Interviewer: The target is WD repeat-containing protein 92.

Target sequence: MIRFCSIHIQEAHKSTIWQVRHLPQNRDIFMTAGGAGNLHLWKYEYPAQRSKKDSDEVDMGVAGTVTLLQNVTLSTQPIASLDWSPDKQGLCVCSAFDQSVRVLIVTKLNRV

Starting minibinder: VEIIVFTFRPNDDTRRVDVDVEVYSPDSDPIRDYREDVPEELGDPPLAFAIDPDGSILVFRRDGDDLYVWIFKLDDDLNIASAQVRRIQ

All structures and changes in binding here are computed predictions, unconfirmed by measurement.

What does E22→R/E36→Y do to the binder?

Designer: It is expected to help, and becomes the running best. Neither position holds a steady target contact before or after, so any effect seems indirect. Elsewhere, binder loop residue S28 gains hydrogen bonds to target Q70.

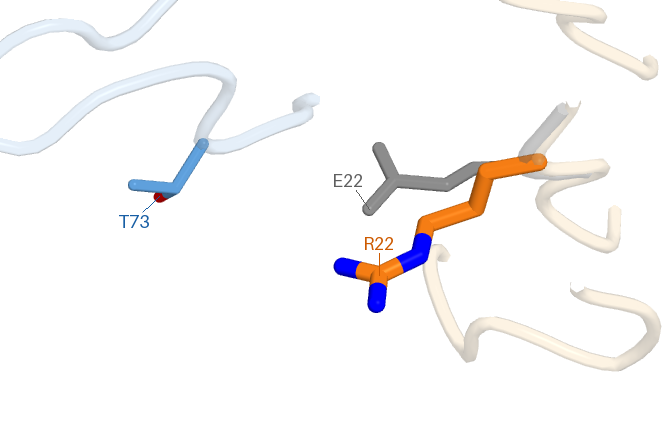
E22→R with target T73, showing the old side chain in gray, the new in orange and the target in blue. In every panel, a dashed line is a polar contact in that particular model; a bond that most other predictions lack is treated as absent in the text.

Interviewer: What about I3→L/S56→N/L78→N?

Designer: These are expected to help too, and are kept. In the binder's first strand, L3 still lies against target Q70, V72 and L104 but leaves V106. Binder N78 settles against target I105, whereas leucine only grazed target T107. Position 56 has no steady contact, and no single mutation can be credited.

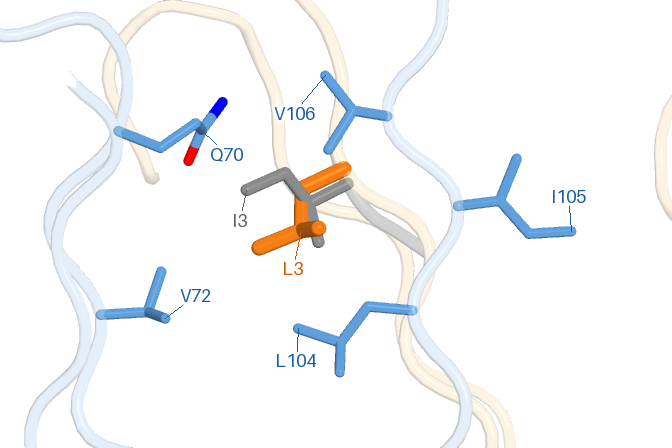
I3→L among target Q70, V72, L104, I105 and V106.

Interviewer: And S28→L/F49→L?

Designer: That pair is expected to hurt, so it is dropped. Binder L28 touches target Q70 but lacks a hydroxyl, and serine's hydrogen bonds to target Q70 and N71 disappear. That may outweigh the wider reach of binder L49, which adds target V93 and V103 to V101.

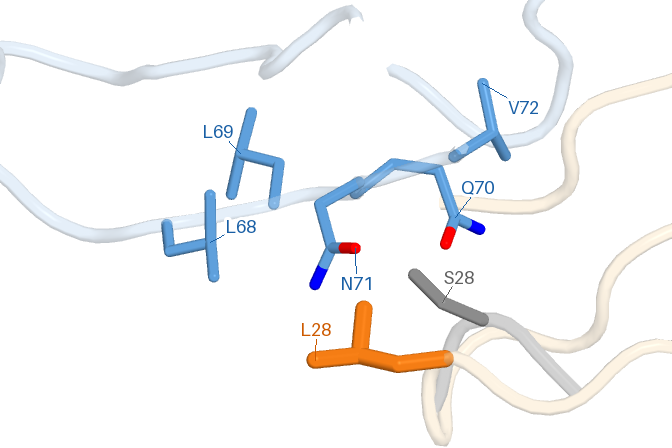
S28→L beside target L68 through V72.

Interviewer: How does Y24→N/N78→H fare?

Designer: It is expected to hurt badly. Binder position 24 trades ring packing against target V72 for hydrogen bonds to Q70 and N71, while binder S25 and S28 lose their bonds to that stretch. Binder H78 retains target I105, so suspicion falls more on position 24.

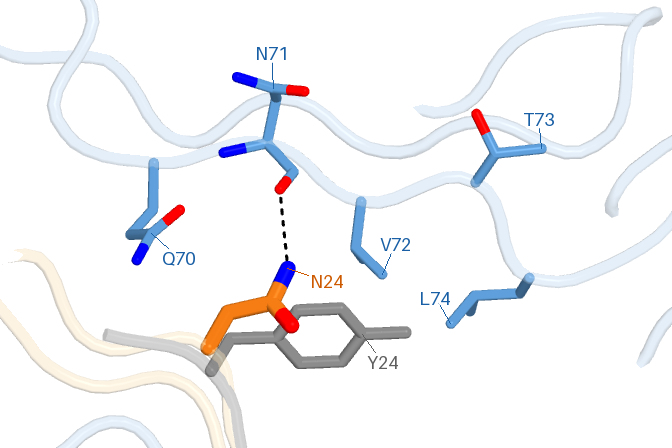
Y24→N beside target Q70 through L74.

Interviewer: What happens with D33→R/L42→D/I51→V?

Designer: This candidate is also expected to hurt greatly. Binder V51 keeps target L91 but exchanges V93 for K88. Binder positions 33 and 42 make no steady target contact, though their changed charges might disturb the fold.

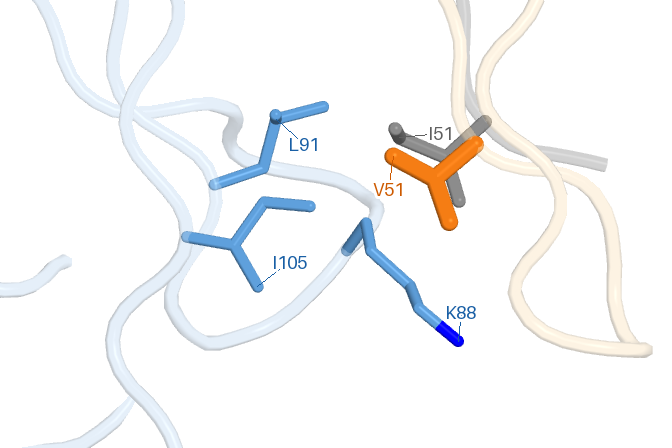
I51→V near target K88, L91 and I105, with the old binder overlaid on the new pose.

Interviewer: And V1→I/P10→A/L74→A?

Designer: Together they are expected to hurt. Binder I1 keeps target L109 and reaches V112 but gives up L69 and V106. Both alanines lose the faint contacts their predecessors made, so several small packing losses may add up.

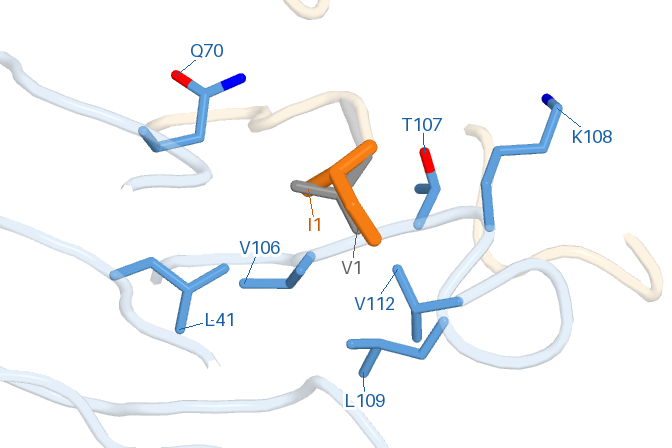
V1→I with target residues including Q70, V106, L109 and V112.

Interviewer: What comes of S28→D/G55→D?

Designer: They are expected to hurt. Binder D55 forms a salt bridge with target K88, which glycine only brushed, but binder D28 loses the hydrogen bonds to target Q70 and N71. The new charge pair apparently cannot compensate.

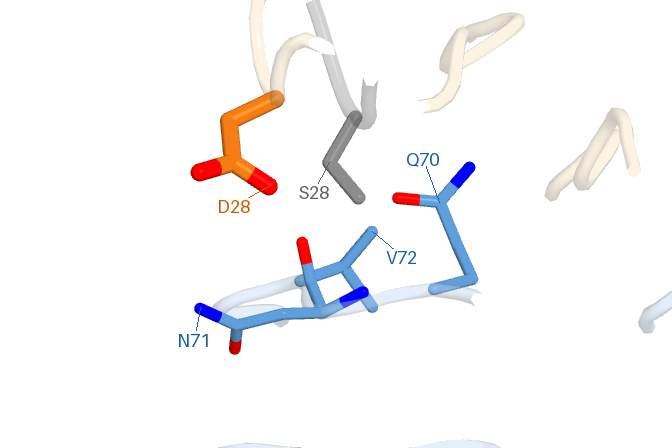
S28→D beside target Q70, N71 and V72.

Interviewer: What about P26→I alone?

Designer: It is expected to hurt. Either residue only skims target L69 and Q70, so direct contact explains little. Binder S28 loses its hydrogen bond to target Q70, suggesting that isoleucine unsettles the loop.

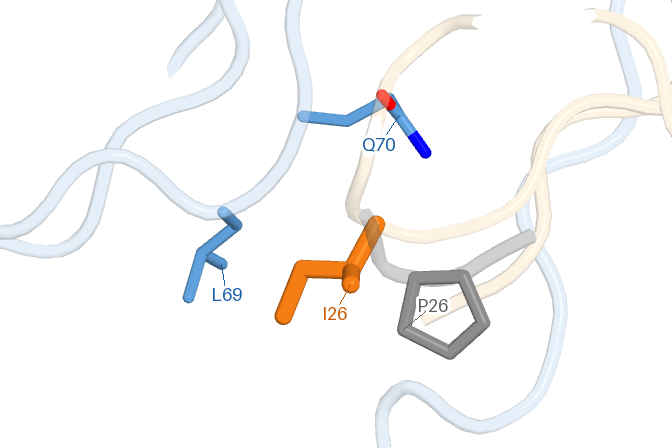
P26→I near target L69 and Q70.

Interviewer: And E2→N/R9→S/I57→Y?

Designer: The combination is expected to hurt, leaving the running best unchanged. Binder S9 removes a positive charge near target R102 and bonds to target S100, while binder position 57 shifts from target V103 to I105. However, binder N2 cannot form the salt bridge to target K108, and binder S25 and S28 lose their hydrogen bonds. Either loss could matter.

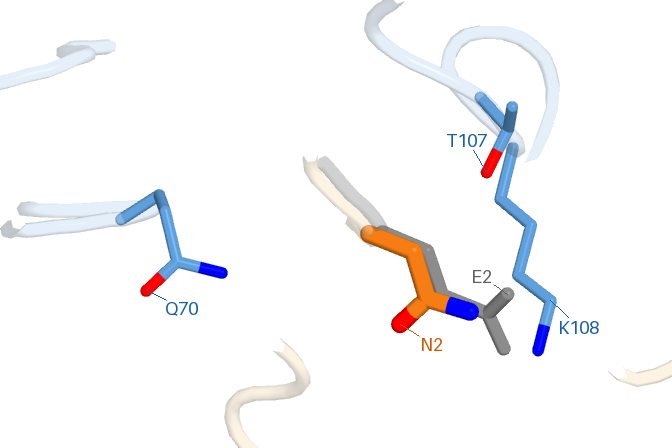
E2→N with target Q70, T107 and K108.

Interviewer: How about I51→T/V85→P?

Designer: This pair is expected to help and joins the running best. Binder T51, smaller and more polar, stays against target L91 while releasing V93. Binder position 85 has no steady contact either way. The contacts leave the gain unexplained.

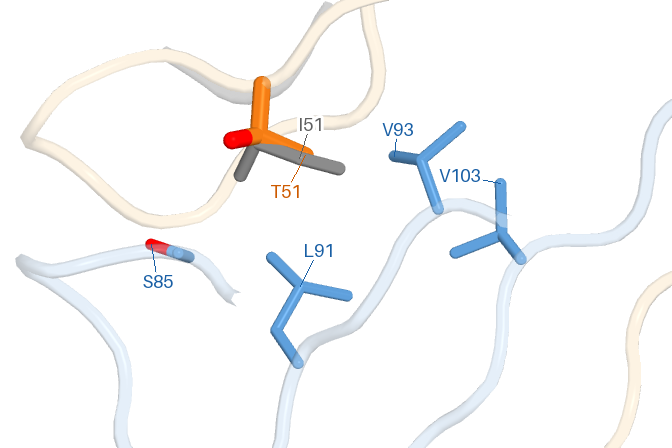
I51→T among target S85, L91, V93 and V103.

Interviewer: What does P26→E do?

Designer: It is expected to make little difference, and is not kept. Like proline, glutamate hardly meets target L69 and Q70. It also approaches target K108, but forms no salt bridge.

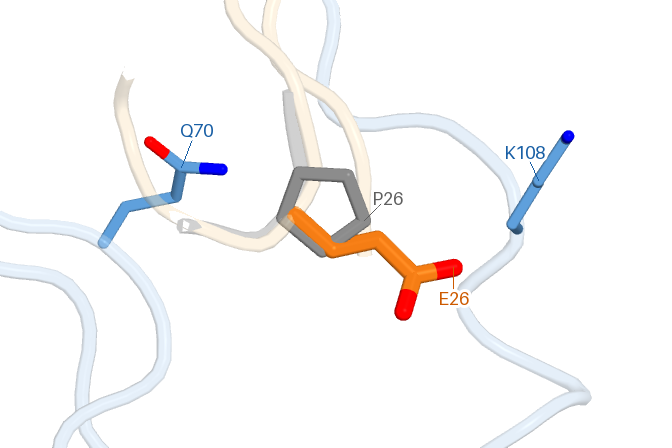
P26→E near target Q70 and K108.

Interviewer: And V1→M/E2→V?

Designer: They are expected to hurt severely. Binder M1 loses target L109, and binder V2 keeps its backbone pairing with target T107 but loses both packing and charge pairing with K108. Backbone pairing alone seems insufficient at this end.

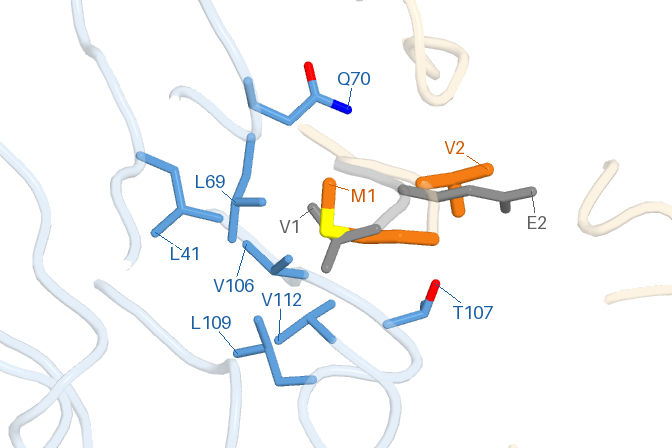
V1→M/E2→V with target residues including L69, V106, T107 and L109.

Interviewer: What about E2→A/F49→L?

Designer: Again, the pair is expected to hurt greatly. Alanine gives up the packing and salt bridge with target K108. Binder position 49 moves from target V101 to V103, and binder T51 loses target L91, so the cause cannot be pinned to one site.

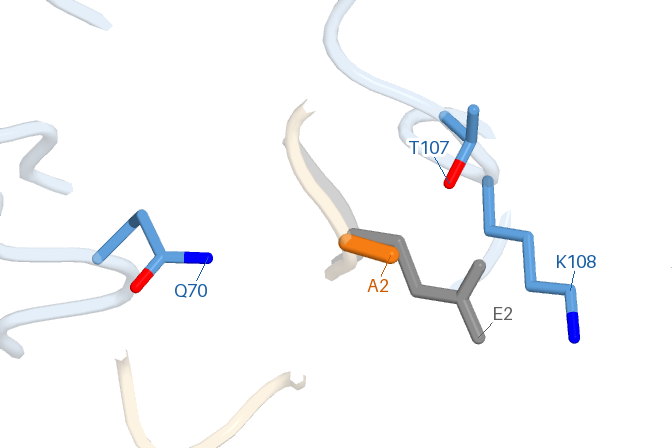
E2→A with target Q70, T107 and K108.

Interviewer: How does F6→Y/F8→L turn out?

Designer: It is expected to hurt, although both backbone pairings survive. Binder Y6 still covers target V103 and I105, while position 8 shifts its packing from target V103 to V101. A hydroxyl on this greasy surface may be costly, as may the loss of a ring.

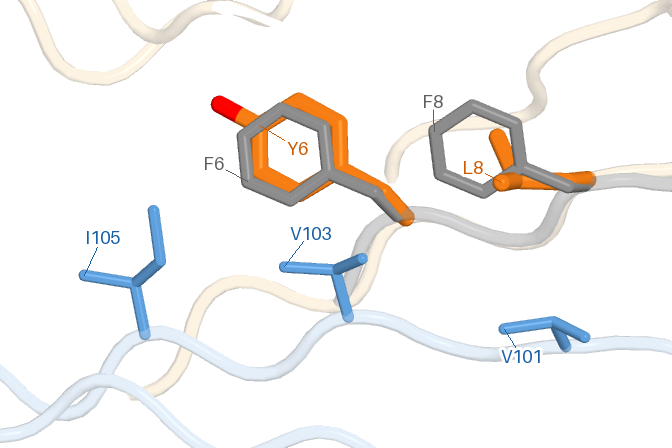
F6→Y/F8→L against target V101, V103 and I105.

Interviewer: And V1→G/I4→T?

Designer: Predicted binding stays about level, so the running best stands. Glycine sheds the packing against target L69, V106 and L109 but adds a backbone bond to T107, perhaps compensating. Binder T4 remains paired with target I105. Binder E2 loses its salt bridge here, so that bridge appears dispensable in some settings.

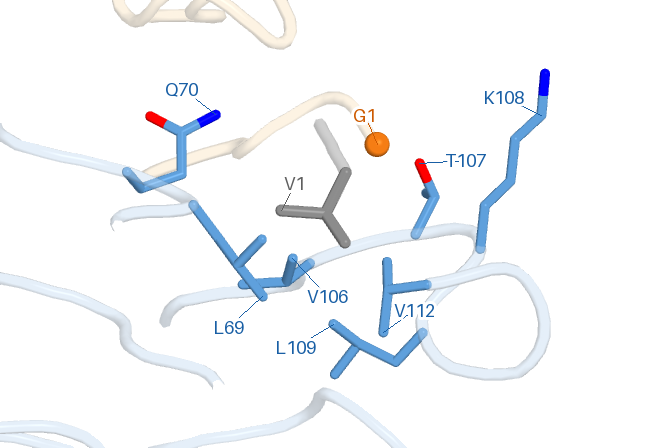
V1→G with target residues including L69, V106, T107 and L109.

Interviewer: What about F49→V by itself?

Designer: This mutation is expected to help, and is carried forward. Phenylalanine rested on target V101, whereas valine meets both V93 and V101. Binder F8 also gains target V101, and binder P10 gains target Q99. A compact, strand-favoring side chain may let the surfaces fit more closely.

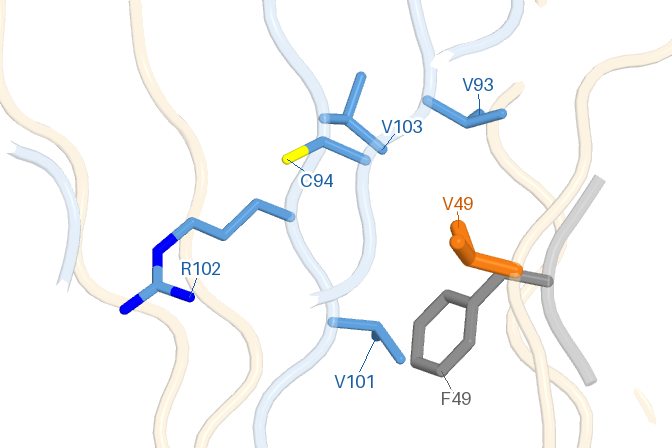
F49→V among target V93, C94, V101, R102 and V103.

Interviewer: And P26→E/R61→V?

Designer: They are expected to help, giving a new running best. Binder position 26 still only grazes target L69 and Q70, and position 61 has no steady target contact, so the interface offers no explanation. P26→E alone was neutral, which hints at R61→V, but that comparison predates F49→V.

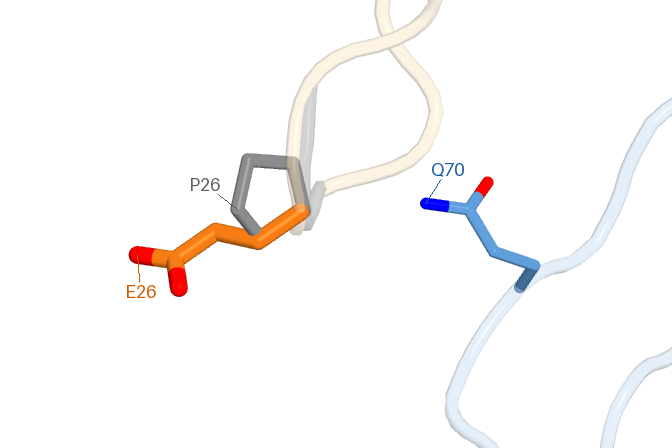
P26→E beside target Q70.

Interviewer: What happens with P53→Y/V59→A?

Designer: That candidate is expected to hurt substantially. Tyrosine presses against target D87, which proline scarcely reached, but alanine loses a light touch on target V101, and binder V49 loses target V93. Shrinking position 59 may remove support beneath that patch.

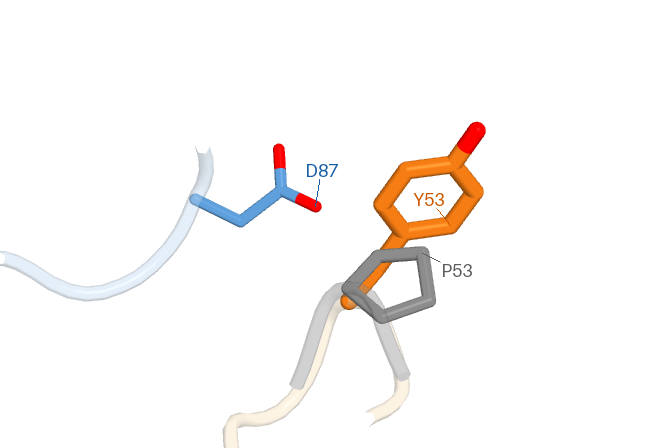
P53→Y beside target D87.

Interviewer: And L3→E/Y24→I?

Designer: These are expected to hurt badly and are discarded. Binder position 3 exchanges target V72 for V106, bringing a charge to a hydrophobic surface, which is probably unfavorable. Binder I24 retains target V72, yet binder S25 and S28 lose their hydrogen bonds, as they did in the candidate with Y24→N.

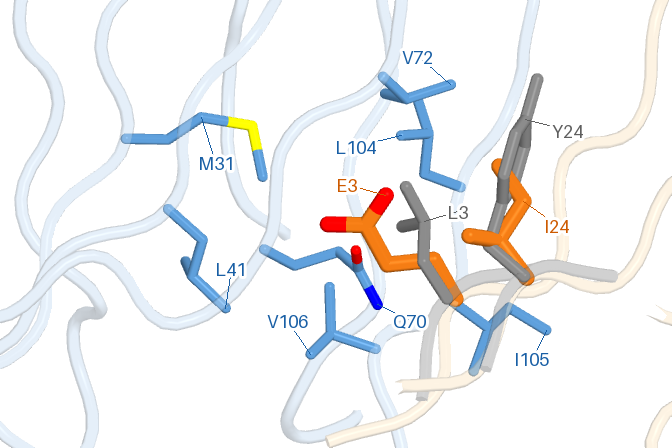
L3→E/Y24→I with target residues including Q70, V72, L104 and V106.

Interviewer: Which candidate is best overall?

Designer: The one carrying I3→L/E22→R/P26→E/E36→Y/F49→V/I51→T/S56→N/R61→V/L78→N/V85→P. It is predicted to bind far better than the start, with a confidently modelled interface.

Final sequence: VELIVFTFRPNDDTRRVDVDVRVYSEDSDPIRDYRYDVPEELGDPPLAVATDPDGNILVFVRDGDDLYVWIFKLDDDNNIASAQPRRIQ

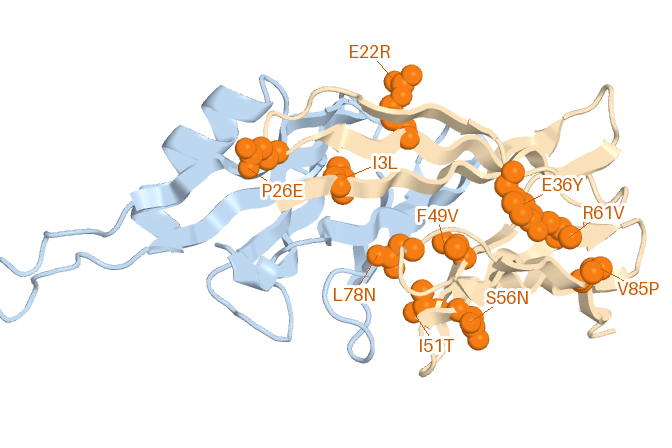
The final complex, with the target pale blue, the binder pale orange and side chains that differ from the start as orange spheres.

Interviewer: What does this target want from a binder?

Designer: The predictions favor a strand whose positions 2, 4, 6 and 8 pair through the backbone with target T107, I105, V103 and V101. Hydrophobic side chains surround that pairing: binder L3 against target V72, binder V5 against target L74 and L104, and binder F6 and F8 over target V101, V103 and I105. Nearby, they favor compact valine at binder 49 against target V93 and V101, and accept threonine at binder 51 against target L91.

Among polar contacts, they favor binder E2 near target K108 and binder S28 bonded to target Q70 and N71, with binder Y24 resting on target V72 and perhaps steadying that loop.

They disfavor isoleucine at binder 26 and candidates that replace E2, Y24 or S28, put a charge at position 3, or swap both F6 and F8. Most of those warnings come from combined mutations, so they are less certain than the predicted preference for valine over phenylalanine at 49.